The binder covers a patch of ketosteroid isomerase, from the Bacteroidota/Chlorobiota group, made up of one face of a helix, neighbouring loops and a strand near the C-terminus. It is a nanobody of 120 residues, and both chains are numbered sequentially, without an antibody numbering scheme.

Target sequence: MCIRDRYMTVALGCDFGKMRQMVHQQYSYTGGDGQRREGPEVSTQTAEMYTNAFPDLKFEIKRMHSIGDTVVTEFIAHGTHRGELMGIEPTNRMVSVPVCNITEFRDEKIYSEREYFDNLLLMQQLGVEVGHAHA

Starting nanobody: QVQLQESGGGLVQPGGSLRLSCAASGSNPKFSYMGWYRQDPGKGRELVALIYDNGILLYAGSVKGRFTISRDNAKNTVYLEMSSLKPEDTAVYYCNAAVYKGYFRDERFWGQGTQVTVSS

Computed backbone of the complex, before any changes:
Amino acid sequence: MCIRDRYMTVALGCDFGKMRQMVHQQYSYTGGDGQRREGPEVSTQTAEMYTNAFPDLKFEIKRMHSIGDTVVTEFIAHGTHRGELMGIEPTNRMVSVPVCNITEFRDEKIYSEREYFDNLLLMQQLGVEVGHAHA
Amino acid sequence: QVQLQESGGGLVQPGGSLRLSCAASGSNPKFSYMGWYRQDPGKGRELVALIYDNGILLYAGSVKGRFTISRDNAKNTVYLEMSSLKPEDTAVYYCNAAVYKGYFRDERFWGQGTQVTVSS
Repeated sequence: MCIRDRYMTVALGCDFGKMRQMVHQQYSYTGGDGQRREGPEVSTQTAEMYTNAFPDLKFEIKRMHSIGDTVVTEFIAHGTHRGELMGIEPTNRMVSVPVCNITEFRDEKIYSEREYFDNLLLMQQLGVEVGHAHA
Repeated sequence: QVQLQESGGGLVQPGGSLRLSCAASGSNPKFSYMGWYRQDPGKGRELVALIYDNGILLYAGSVKGRFTISRDNAKNTVYLEMSSLKPEDTAVYYCNAAVYKGYFRDERFWGQGTQVTVSS
């Protein structure tokens, strides 16, 4: 509980060196694209991408549940789109996206994070429509 | 180095059509996405459309249904078919492409821009 709260604060403050110290050497992250990525550097790369795109990023924590070495955090991510995000130039639109984060601890370090949120909702808030090319 | 060259801009009447092309040249790696942005003087670049190498398309809501993006990977070329053009589509249109450099580390390239003017 305390470790997860500190980690979120450190990430929003862009202290990436401290973030690397808080994650396990076998850290993994699964985010909005559903792809699992491994390595402690993934933690800082992910944080850097989101804080660059949303420099005013804030988390509104709604619920936090602890079960053994697992913490589930439900929060609303708030921000203004001021930097490039996955090829999308700044729209200056505000976003508020509900997120569920599942954090697993090992050896008092963050071992894994799985984040679930509605990517379509995010794109809609940015004013972007999603389609698929024909074969 | 990657260089992007747009073509196909011009003056057109409302309701008209244009086709923009952007060819990549130089040392052309596989692009993770290609697409189009547009810009009015004194404003930031606005997304028009992107096409990713996995077939996902993004469109600005203001152009969906009127614009179609496509790419020809053999020619390293991206196209924008523009129809039902409106005066508010007047802008400089910029080609954009990205090369994968790692998780969230894409290197992005821009063309010089081509003017599209929609007026009577």

All structures and outcomes here come from computed interfaces, and no affinity has been measured. Each design is compared with the working design, the best so far, which at first is the starting nanobody. Mutations are always in the binder.

If L50D and R108Y were made, binding would probably be severely compromised. No reliable pose emerges. Binder L50 ordinarily rests on target G87, while R108 lies against target E84 and forms a salt bridge with E89. Both a partly buried charge at 50 and the missing charge at 108 could be costly.

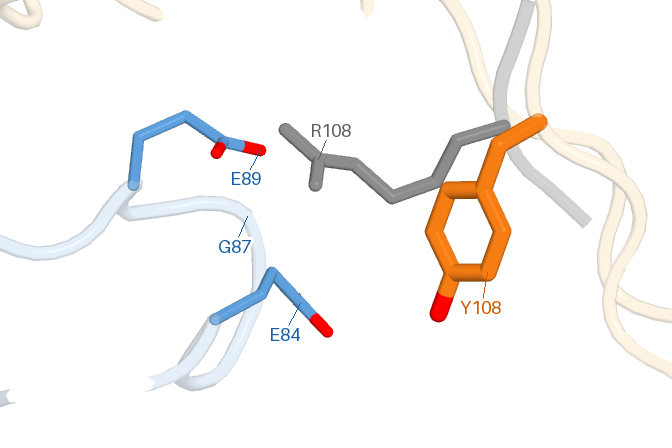
R108Y, laid onto the earlier pose near target E84, G87 and E89, with the old side chain gray, the new one orange and the target's residues blue. These views use one predicted model apiece and draw its polar contacts as dashes; the discussion ignores those that don't recur across predictions.

The Y52V and L57K variant is predicted to bind far worse than the working design, and it cannot be placed with confidence. Valine cannot make the hydrogen bond from Y52 to the target's M86 backbone, and lysine brings a charge to where L57 covers target G131, H132 and A133.

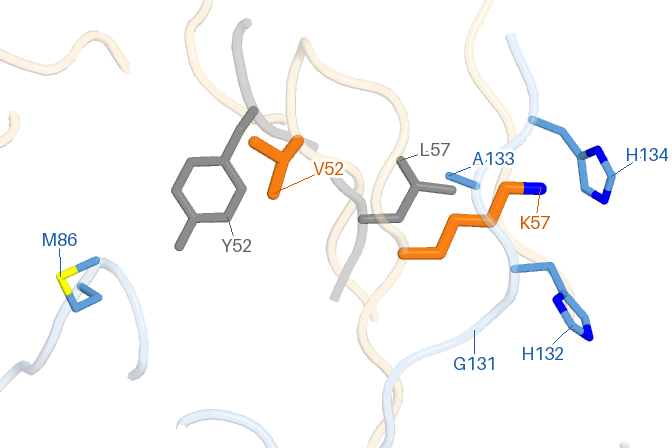
L57K and Y52V beside target M86 and G131 to H134.

After Y59E and R108M, the binder is expected to hold the target much more loosely. Its pose is uncertain. Y59 bonds to target E129 backbone to backbone, so glutamate there might face a like charge. Methionine at 108 cannot form the salt bridge with target E89.

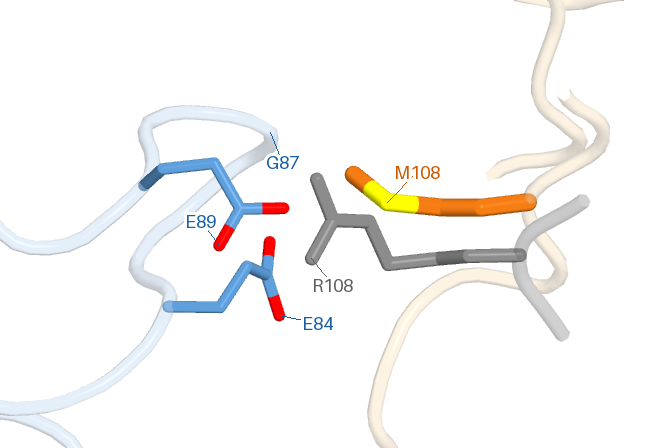
R108M near target E84, G87 and E89.

The short version for L50V and N54S: likely worse binding. The shorter valine no longer reaches target G87, and serine gives up a faint contact with target H132. Hydrogen bonds from binder Y37 to the target's E89 backbone and from binder Y103 to target T46 also disappear, suggesting that the interface shifts.

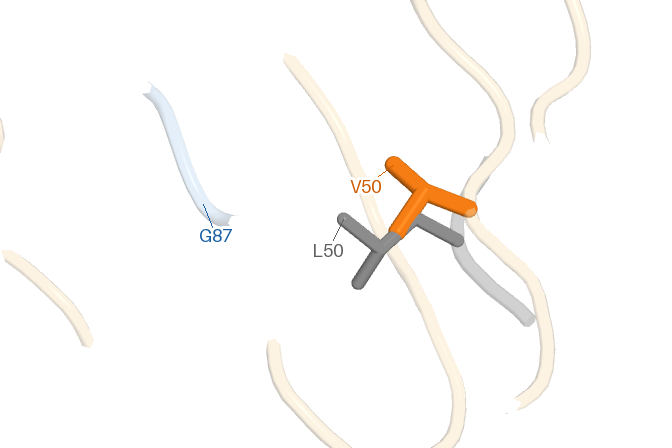
L50V beside target G87.

In terms of predicted binding, K30R with R105V is neither a gain nor a loss, so the working design stays. Position 30 remains off the target, and 105 trades a glancing contact with target Q45 for one with E84. New bonds from binder Y100 to the target's M86 and G87 backbone may offset packing lost on the helix.

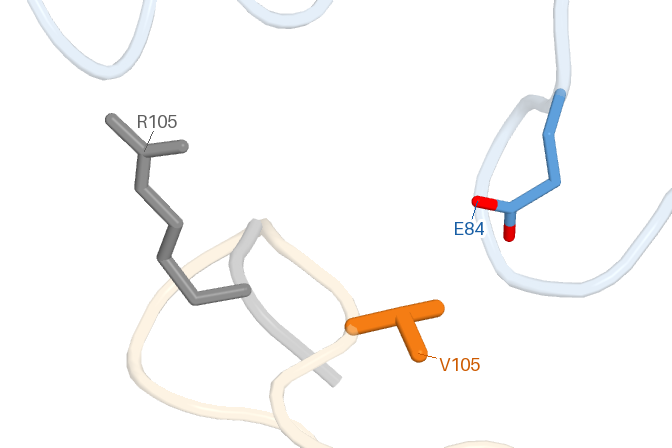
R105V near target E84, with the old binder laid onto the new pose.

If Y52F and Y59N were made, binding would probably suffer. Without its hydroxyl, position 52 loses the bond to the target's M86 backbone, a plausible cause. N59 keeps the backbone bond to target E129. Elsewhere, binder Y37 and W110 lose contacts with target E89, and binder D106 approaches the like-charged target E84.

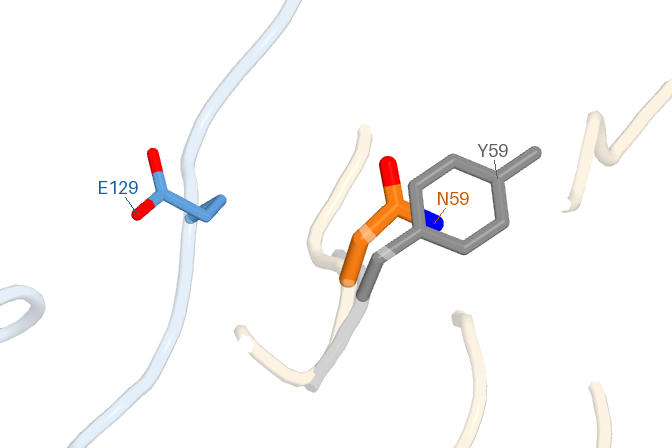
Y59N beside target E129.

The variant with Y33H, I56Q, L58N and F104Q is computed to bind far worse. No dependable pose results. I56 only skims the target, but Y33 packs on target G87, L58 on I88, V128 and V130, and F104 on T46, M49 and M86. Polar replacements probably suit these largely nonpolar surfaces poorly.

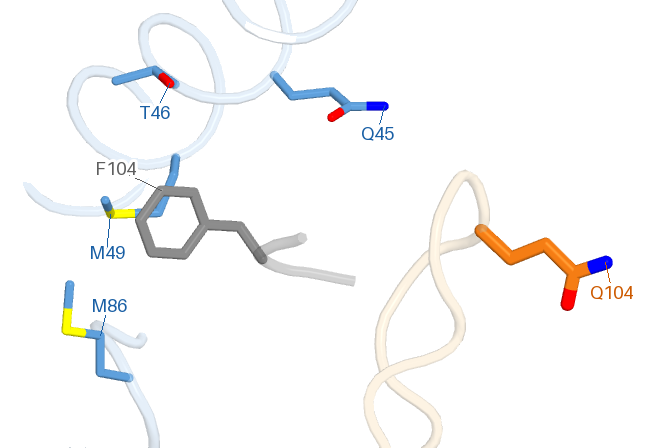
F104Q, laid onto the earlier pose near target Q45, T46, M49 and M86.

After Y103F and R105E, the predicted hold on the target is far looser, with no trustworthy pose. Y103 lies against target R37 and V42 and hydrogen-bonds to T46 through a hydroxyl that phenylalanine lacks. Glutamate at 105 may also be repelled by target E48.

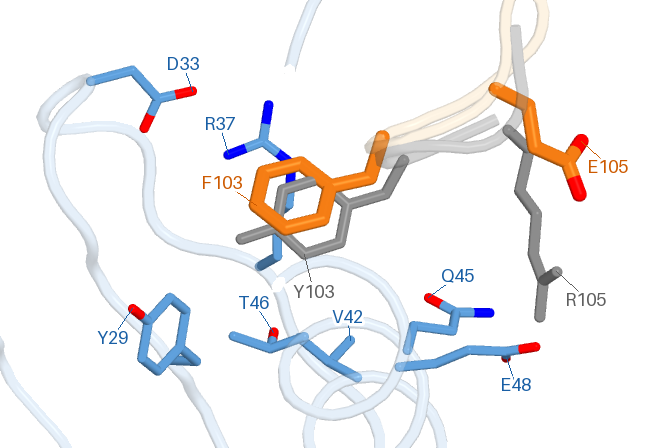
Y103F and R105E among target Y29, D33, R37, V42, Q45, T46 and E48.

The short version for Y52I, L57N, F104A and R105H: likely much worse binding. The complex has no convincing pose. These mutations remove the hydroxyl that bonds to target M86, the leucine on the target's strand and the ring on its helix, and they alter a light contact with target Q45. Their effects cannot be separated.

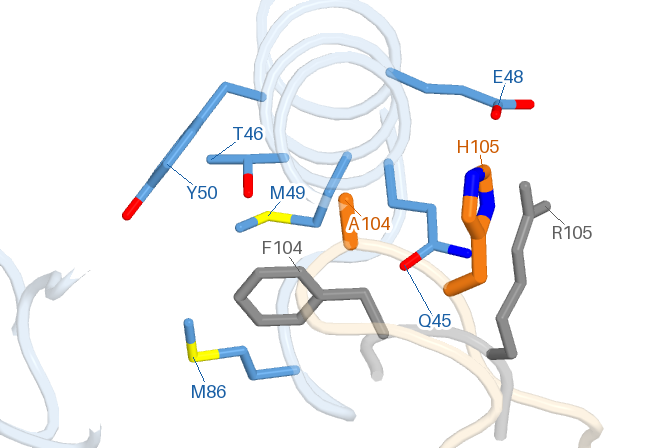
F104A and R105H, laid onto the earlier pose near target Q45, T46, E48, M49, Y50 and M86.

In terms of predicted binding, N54L with R105K is a large step backward. The pose becomes unreliable, although N54 only grazes target H132 and R105 only grazes target Q45. The contacts do not explain this.

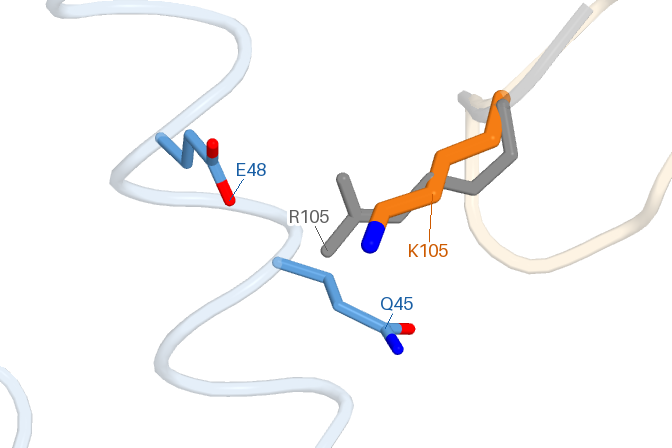
R105K near target Q45 and E48.

If I56A, L57Y, F104D and R108K were made, binding would probably be weakened. A56 remains peripheral, Y57 keeps the backbone bond to target G131, and K108 forms salt bridges with target E84 and E89. D104, however, leaves the target altogether. Losing the ring on target T46, M49 and M86 is a likely cost, though it is not isolated.

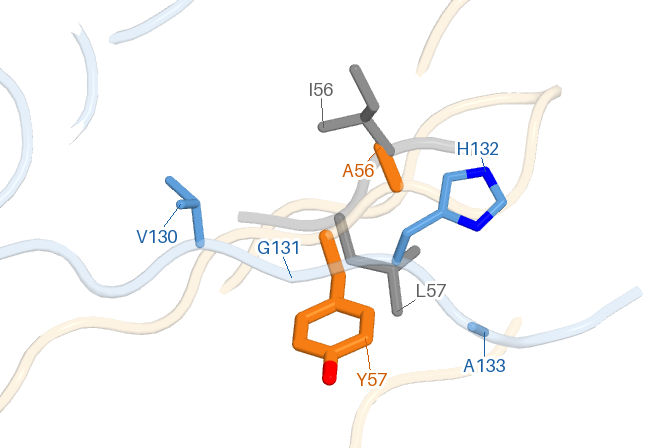
L57Y and I56A along target V130 to A133.

The Y103H and F104Y variant is predicted to bind about as well as the working design, and it is not kept. H103 hydrogen-bonds to target R37 and T46, while Y104 covers the same surface as the phenylalanine. Both sites seem to tolerate a polar ring, though binder Y37 and W110 lose contacts with target E89.

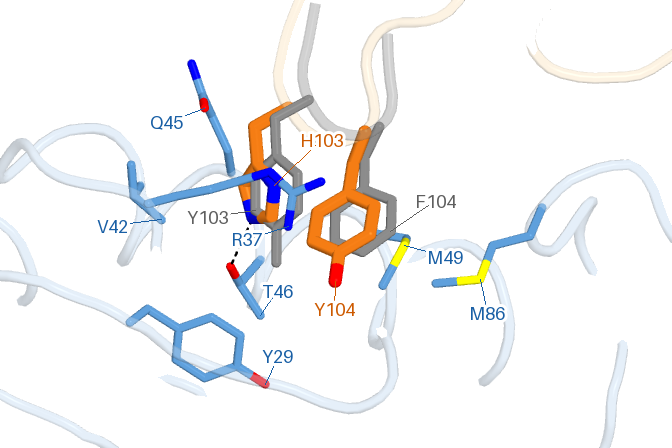
Y103H and F104Y among target Y29, R37, V42, Q45, T46, M49 and M86.

After N54I and Y59L, the binder is expected to grip far more loosely. No clear pose is found. The light touch of N54 on target H132 and the backbone bond of Y59 to target E129 explain little. Every replacement at 54 accompanies a loss, so asparagine may help shape the CDR2 turn.

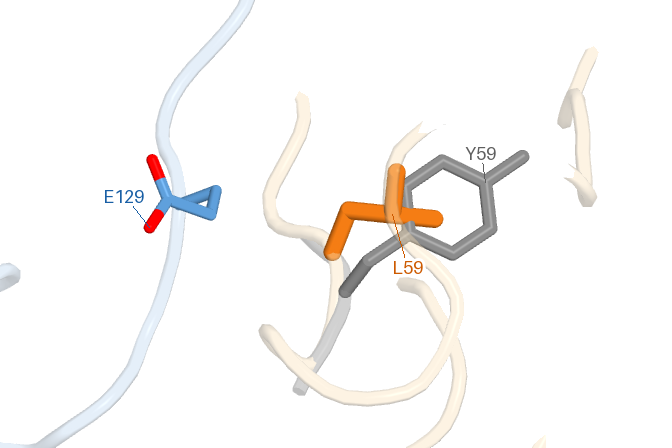
Y59L beside target E129.

The short version for L57M and D106T: likely better binding, and this becomes the working design. M57 keeps the backbone bond to target G131 but loses packing on H132 and A133. T106 has no steady contact, yet it removes a negative charge that can approach target E84, which may help. Binder Y33 gains contacts with target M86 and G87, and binder Y103 exchanges its bond to target T46 for one to the E38 backbone.

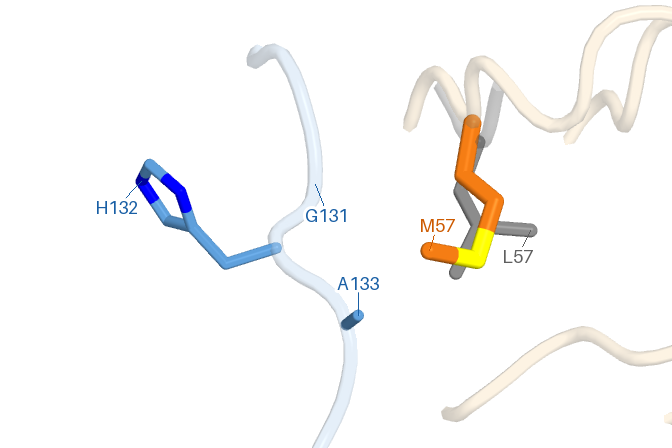
L57M beside target G131, H132 and A133.

In terms of predicted binding, V99Y with Y103H is an improvement, and both are carried forward. Position 99 stays off the target. H103 retains the packing on target R37, E41, V42 and Q45, and bonds to E41 in place of the E38 backbone. That pairing may help, but Y103H is also part of an earlier neutral design, so V99Y or the changed background could matter.

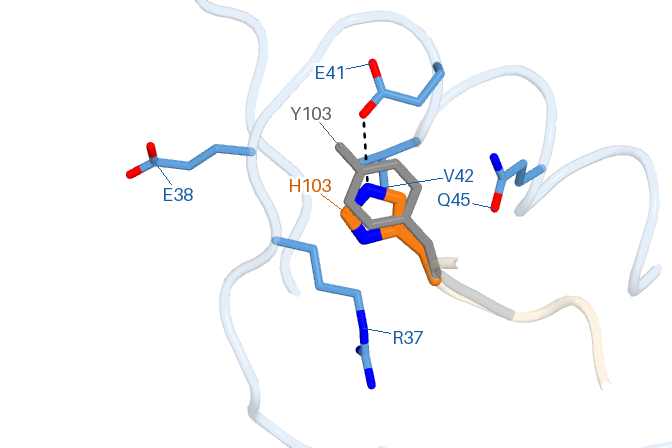
Y103H among target R37, E38, E41, V42 and Q45.

If K30P, S32H, M57L and Y100K were made, binding would probably be improved, and all of them enter the working design. The restored leucine again covers target H132 and A133, and binder G55 regains a backbone bond to A133 that was absent with methionine. P30, H32 and K100 make no lasting contact, so any contribution from them is presumably indirect.

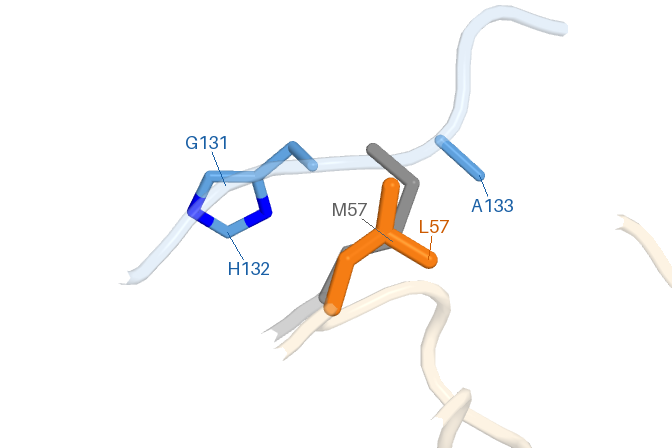
M57L beside target G131, H132 and A133.

The H103F and R105V variant is predicted to bind far worse than the working design. F103 loses the bond to target E41 and moves toward target Y29, T46 and M49. By now R105 packs on target Q45 and forms a salt bridge with E48, and valine gives up both. This may be why a mutation tolerated earlier looks costly here.

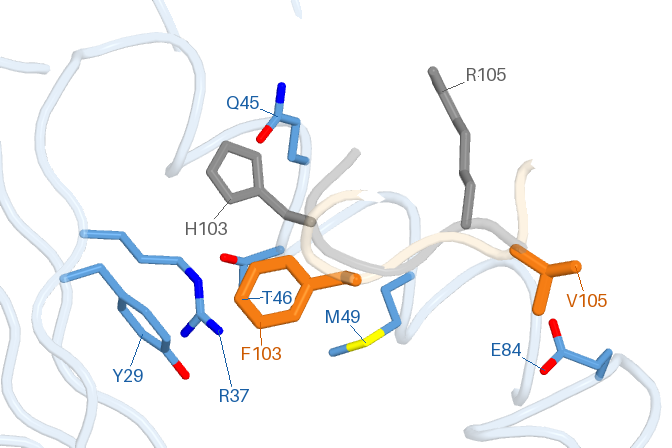
H103F and R105V near target Y29, R37, Q45, T46, M49 and E84, with the old binder laid onto the new pose.

After H103F and R105L, the modelled hold is looser than the working design's. F103 stays in the histidine's place but cannot bond to target E41, and L105 merely brushes target E48. This design differs from the previous one only at 105, so leucine is the milder replacement, perhaps because it disturbs the loop less.

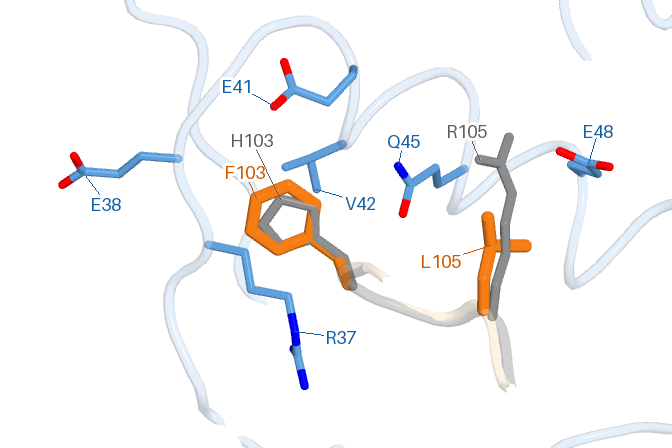
H103F and R105L among target R37, E38, E41, V42, Q45 and E48.

The best design overall carries K30P, S32H, V99Y, Y100K, Y103H and D106T. It has a confidently modelled interface and is predicted to bind far better than the starting nanobody.

Final nanobody: QVQLQESGGGLVQPGGSLRLSCAASGSNPPFHYMGWYRQDPGKGRELVALIYDNGILLYAGSVKGRFTISRDNAKNTVYLEMSSLKPEDTAVYYCNAAYKKGHFRTERFWGQGTQVTVSS

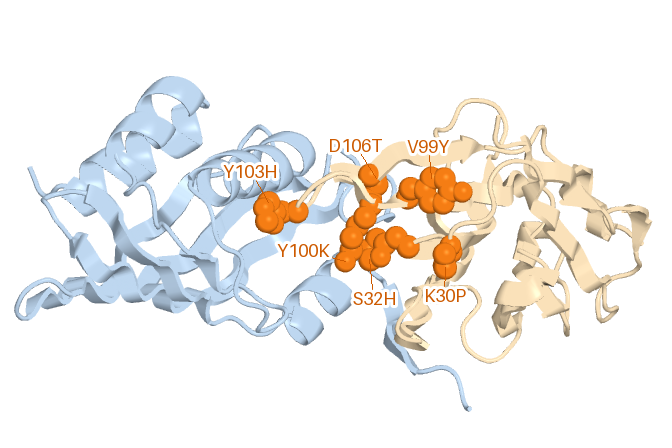
The final complex, with the target pale blue, the binder pale orange and side chains that differ from the start as orange spheres.

Along the target's strand, the predictions favor backbone pairing through binder G55, L57, Y59 and G61, with leucine at 58 and leucine or methionine at 57 for nonpolar cover. At the target's M86 to E89 loop, they favor Y33 and L50 for packing, Y37 and Y52 for hydrogen bonds to the backbone, and a positive charge at 108 facing E89. On the helix, they favor a hydrogen-bonding ring at 103, an aromatic at 104 and arginine at 105 opposite target E48.

They disfavor acidic residues near the target's glutamates, small or nonaromatic polar side chains at binder 58 and 104, phenylalanine at 52 or 103, and replacing N54 or Y59. Because the mutations come in groups, each preference for a single position remains an inference.